# A nanobody against a Cytophagales RNA-binding protein

Our target was an RNA-binding protein from Cytophagales, possibly a single domain of it.

Target sequence: MSYSARNTKSIPMKDAFESFLKVYNLKSKFNETYLVAYWERIMGASIAKRTEKIYIKSGVLFIRLNSAPLSQELLLAKTKLIQLLNTEIGEQVINDVVFI

Starting nanobody: QVQLQESGGGLVQAGGSLRLSCAASGRDSSTNAMGWFRQAPGKEREFVAAINRSDGSTKYVDSVKGRFTISRDNSKNTVYLEMNSLKPEDTAVYYCGAFLGKFLITKRAEDYDYWGQGTQVTVSS

The site was mostly helical, combining hydrophobic residues (M43, I47, L70, L74, L81, L84) with charged ones (K49, R50, E73, K80). Numbering runs sequentially along each chain, without an antibody scheme.

All structures and outcomes here were computed rather than measured. Each step mutated the best nanobody so far, the reference. Mutations always refer to the binder and lay in CDR3 unless noted.

## 1. R27G/L100I/G101Q

This variant was predicted to be less able to bind. R27, in CDR1, had no steady contact, L100 had hydrogen-bonded through its backbone to target A45 and S46, and G101 had grazed M43, S46 and I47. The variant could not be placed reliably, so we kept the starting design.

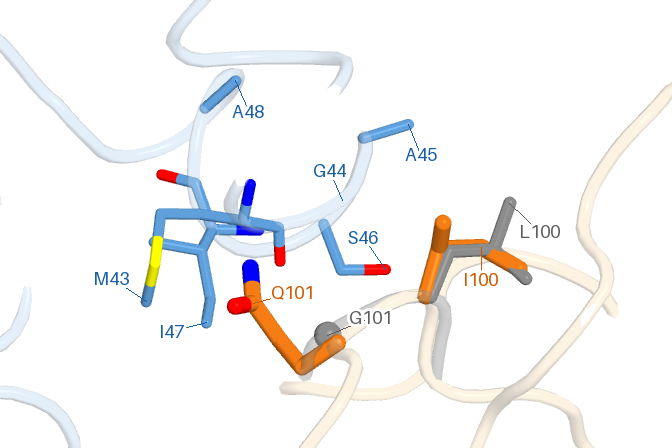
L100I and G101Q overlaid on the earlier pose near target M43 to A48, with old side chains gray, new ones orange and target residues blue. Here and below, any dashes link polar atoms that lie close in one sampled model; the text follows the consensus of the predictions, so the two can differ.

## 2. G101S

Under G101S, the modelled interface became stronger. Serine rested against target I47, which glycine had only brushed, although binder L104 lost E73 and R108 lost its hydrogen bond to S67. A small side chain plausibly filled spare room or steadied the loop. This became the reference.

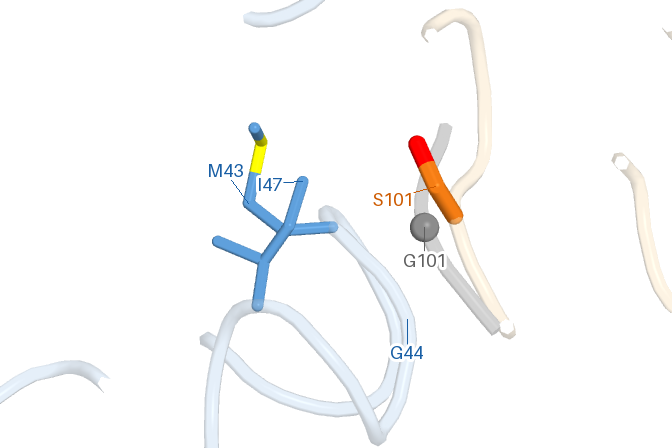
G101S beside target M43, G44 and I47.

## 3. D55G/L100N

This pair was predicted to bind far more weakly than the reference. In CDR2, glycine removed the salt bridge from D55 to target K80. N100 kept the backbone bonds to S46, touched G44 and hydrogen-bonded to the A45 backbone. Binder S101 lost I47 and F103 lost L74, suggesting a shifted loop.

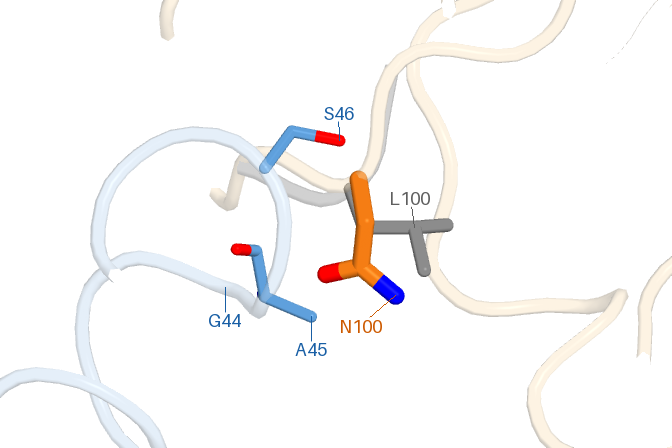
L100N beside target G44, A45 and S46.

## 4. D55A/F99I

Here, predicted recognition was much poorer, and no dependable pose emerged. Alanine could not keep the CDR2 salt bridge to target K80, and isoleucine replaced a ring that had lain against S46 and I47. Either could have mattered.

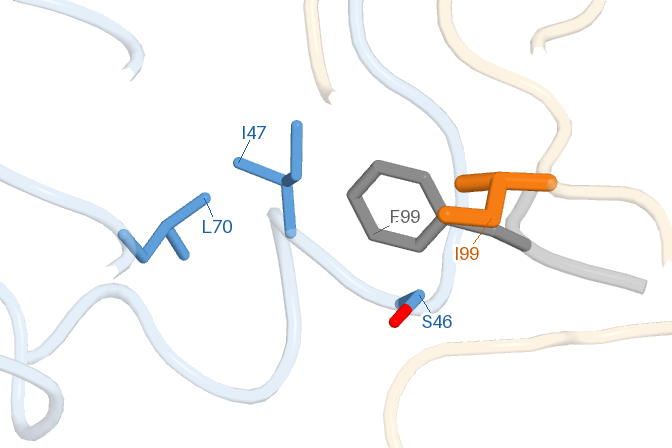
F99I near target S46, I47 and L70.

## 5. F99Y/L100I/E110D

These mutations brought a large loss in computed affinity. F99 and L100 had covered target A45 to I47, while E110 had bonded to R50 through its backbone. Conservative as the changes looked, the placement became uncertain, leaving the cause unresolved.

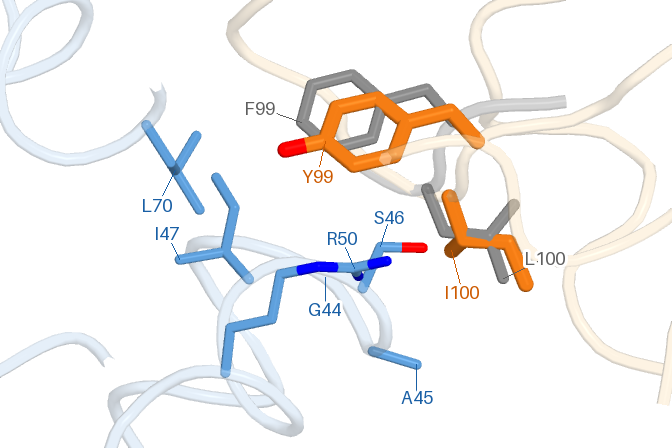
L100I and F99Y near target G44 to I47, R50 and L70.

## 6. S101G/D111N

The modelled grip loosened sharply. Returning to glycine gave up the close contact with target I47. N111 kept the backbone bond to R50 and added a hydrogen bond to S67, while binder T106 reached E73. Those gains apparently could not offset losing the serine and a negative charge near R50.

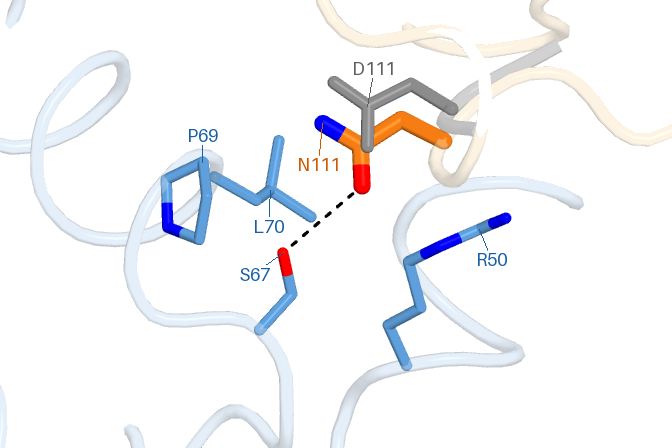
D111N among target R50, S67, P69 and L70.

## 7. R108P

This single mutation was predicted to leave the nanobody far less able to bind, with no trustworthy pose. Arginine had leaned on target P69. Proline restricts the backbone and removes its amide hydrogen, so it may have distorted the loop.

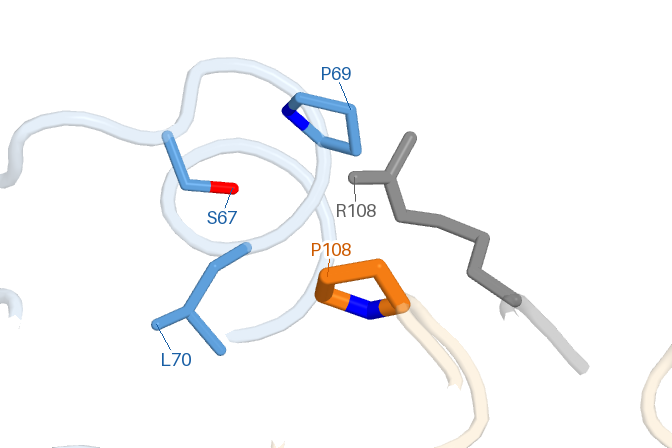
R108P near target S67, P69 and L70.

## 8. F103H/D111S

The computed interface became much weaker. F103 had nestled among target M43, L74, A77, L81 and L84. Histidine kept only L84 and gained a backbone bond to K80, probably being too polar for this patch. S111 still bonded to R50. Binder T106 and K107 reached E73, but S101 lost I47 and K102 lost its backbone bond to M43.

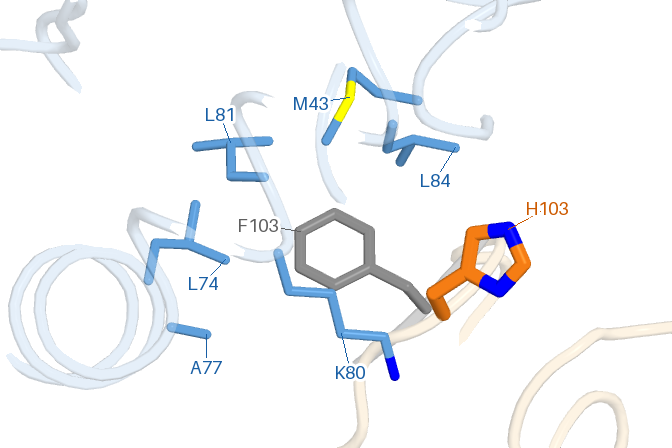
F103H among target M43, L74, A77, K80, L81 and L84.

## 9. L104N/D113S

This variant was expected to bind far more weakly, and its position was uncertain. L104 had touched target L74, while D113 had hydrogen-bonded to S46 and formed salt bridges with K49 and R50. Hydrophobic surface and complementary charge went together, so I cannot separate their costs.

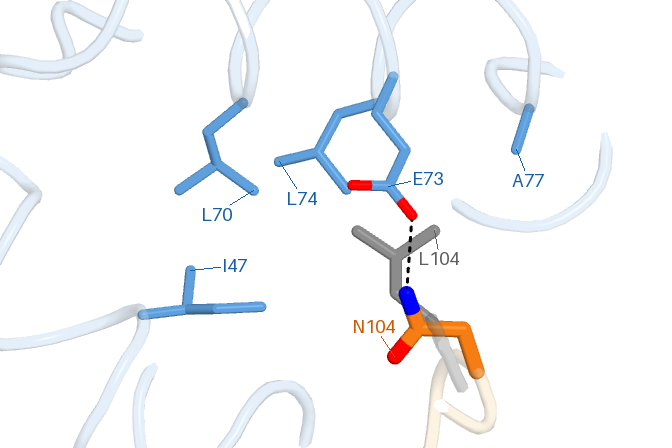
L104N near target I47, L70, E73, L74 and A77.

## 10. S101F/F103I/D113T

Modelled recognition was much poorer, without a reliable pose. Phenylalanine may have crowded target I47 where serine had fitted, isoleucine removed the ring from the hydrophobic patch, and threonine lacked the charge to pair with K49 and R50.

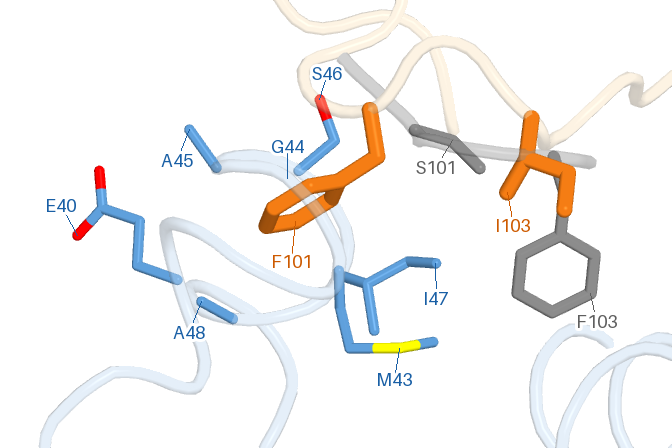
F103I and S101F overlaid on the earlier pose near target E40 and M43 to A48.

## 11. D55G/R108S

This pair gave a gain in predicted affinity and became the reference. CDR2 again lost its salt bridge to target K80, while S108 kept the P69 contact. Binder F103 lost L74, but F99 reached L70, L104 reached I47, and D111 formed a salt bridge with R50. Perhaps the smaller serine let CDR3 settle, though neither mutation was tested alone.

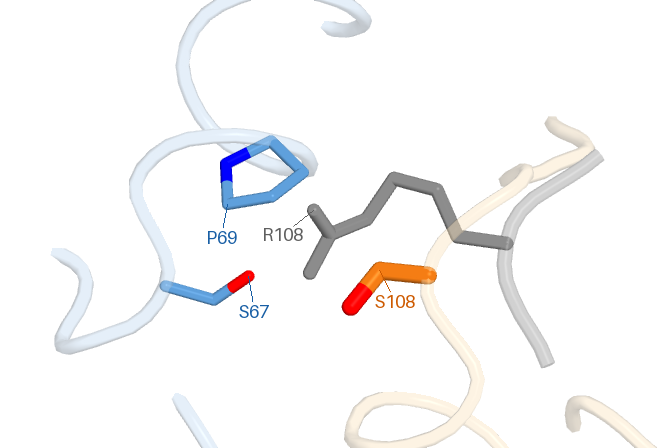
R108S beside target S67 and P69.

## 12. L100S/D111I/Y112S

The predicted grip loosened greatly, and the complex could not be modelled with confidence. L100 had lain against target A45 and S46, D111 had engaged R50 and S67, and Y112 had only skimmed R50. Isoleucine could not make the salt bridge, one possible cause among several.

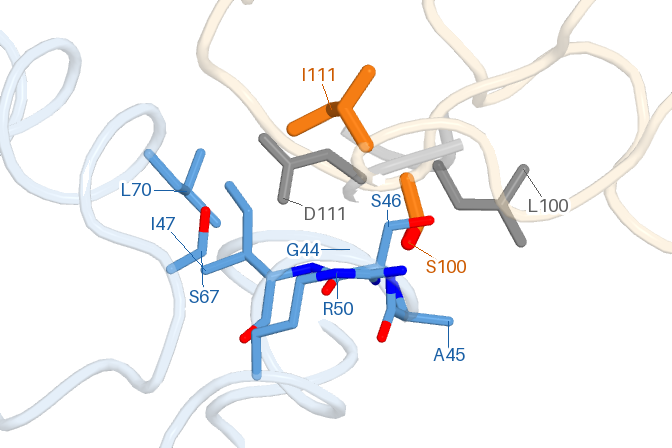
L100S and D111I overlaid on the earlier pose near target G44 to I47, R50, S67 and L70.

## 13. F103E/D113S

The model left this variant far less able to bind, with no convincing placement. F103 had rested against target M43, K80 and L84. Glutamate brought charge to that largely hydrophobic surface, while serine removed the charge facing K49 and R50.

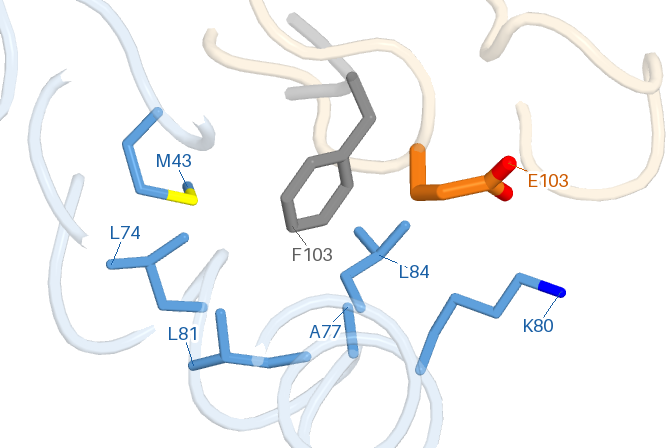
F103E near target M43, L74, A77, K80, L81 and L84.

## 14. K102W/D113E

The predicted interface became much weaker and its geometry uncertain. K102 had hydrogen-bonded to the backbone of target R41. Glutamate preserved the charge D113 had offered K49 and R50, so either its extra length or the bulky tryptophan may have been the trouble.

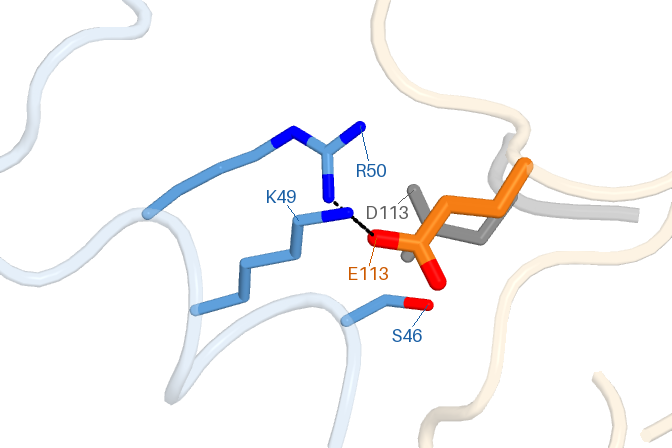
D113E near target S46, K49 and R50.

## 15. S108V

This variant was computed to bind far more weakly. Valine touched target P69 just as serine had, so the contacts did not explain it. Like proline, branched valine may have restricted the loop in a way that serine and arginine did not.

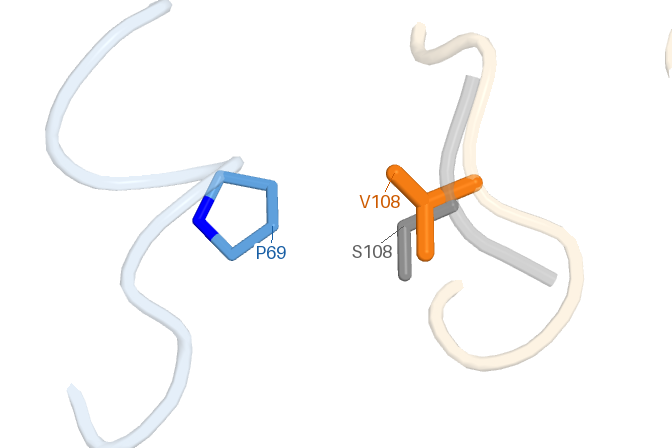
S108V beside target P69.

## 16. S101Y/S108A/D113F

Predicted recognition was much poorer, with no settled pose. Rings replaced the small serine against target I47 and the aspartate paired with K49 and R50, while alanine removed a hydroxyl beside P69. Crowding and lost charge were both plausible causes.

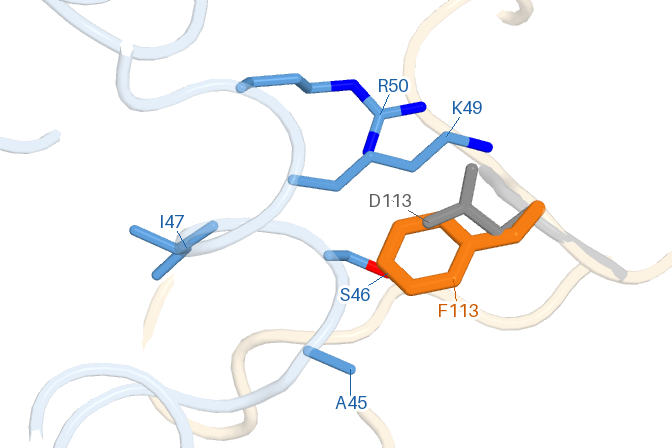
D113F overlaid on the earlier pose near target A45 to I47, K49 and R50.

## 17. L100E/D113W

This pair showed a large loss in modelled affinity and could not be positioned reliably. Glutamate put a charge where leucine had met target A45 and S46, and tryptophan could not replace the salt bridges to K49 and R50.

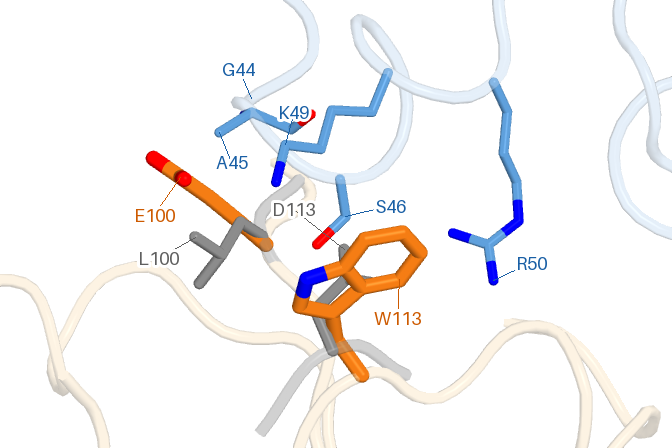
L100E and D113W near target G44 to S46, K49 and R50.

## 18. L100N/K107E/E110D

The computed grip tightened, making this the reference. N100 touched target G44 and hydrogen-bonded to the A45 backbone, keeping the bonds to S46. Position 107 made no steady contact before or after, and D110 retained the backbone bond to R50. Binder K102 traded R41 for L84, and F103 gained A77.

Both L100N and D55G were now present, although that pair had fared badly in step 3. Their effects apparently depended on the surrounding sequence.

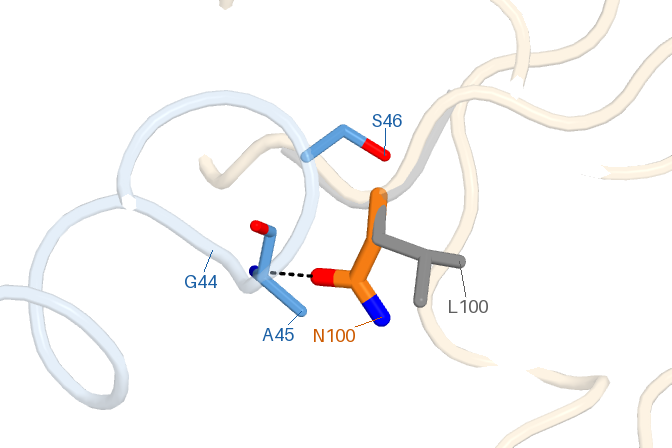
L100N beside target G44, A45 and S46.

## 19. N100L/F103E/D111V

This variant was predicted to be far less able to bind. Leucine lost target G44 but kept backbone bonds to A45 and S46. Of the hydrophobic patch, E103 retained only L84. V111 touched R50 and L70 but lost the salt bridge and hydrogen bonds. Binder residues 106 to 108 bonded to E73, while F99 lost L70, S101 lost I47 and K102 lost its M43 backbone bond. New polar contacts seemingly could not repay those losses.

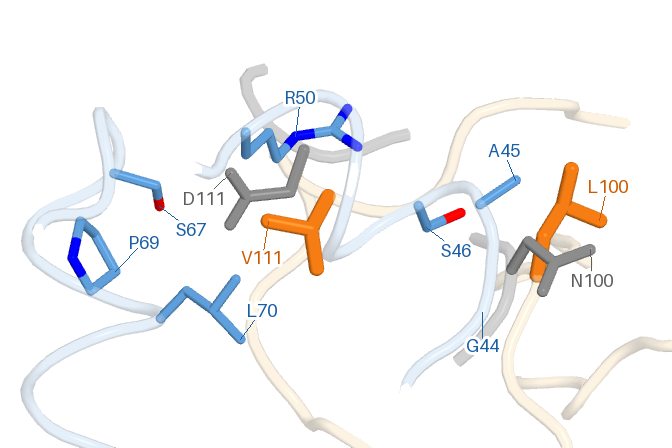
N100L and D111V near target G44 to S46, R50, S67, P69 and L70.

## What this target wants

The best design came from step 18 and carried D55G/L100N/G101S/K107E/R108S/E110D. It had a confidently modelled interface and was predicted to bind far better than the start.

Final sequence: QVQLQESGGGLVQAGGSLRLSCAASGRDSSTNAMGWFRQAPGKEREFVAAINRSGGSTKYVDSVKGRFTISRDNSKNTVYLEMNSLKPEDTAVYYCGAFNSKFLITESADDYDYWGQGTQVTVSS

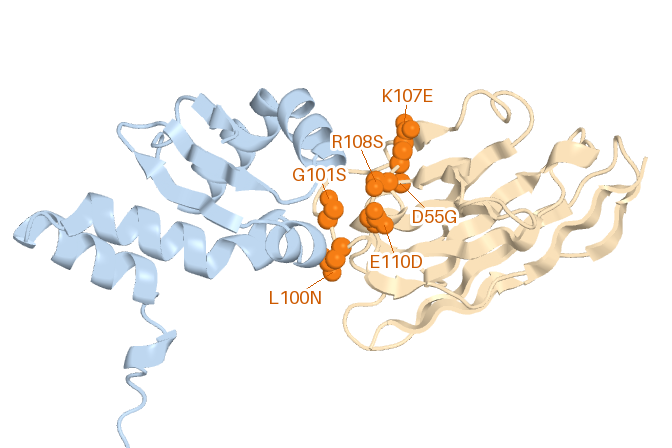
The final complex, with the target pale blue, the binder pale orange and side chains differing from the start as orange spheres.

So what did the predictions favor? First, hydrophobic coverage from CDR3: binder F103 against target M43, A77, L81 and L84, F99 against I47 and L70, and L104 against L74. Second, aspartates at binder 111 and 113, facing target R50 and, for D113, K49. Third, backbone hydrogen bonds from binder 100, 102 and 110 to target S46, M43 and R50, with asparagine at 100 suiting the final context. Small serines fitted at 101 beside I47 and at 108 beside P69, and K59 in CDR2 paired with target E73.

The predictions disfavored proline or valine at 108, each tested alone. Less certainly, because other mutations came along, they argued against bulk at 101, polar residues at 103 and replacing either aspartate. Extra hydrogen bonds to E73 never rescued a variant that had given up its hydrophobic contacts.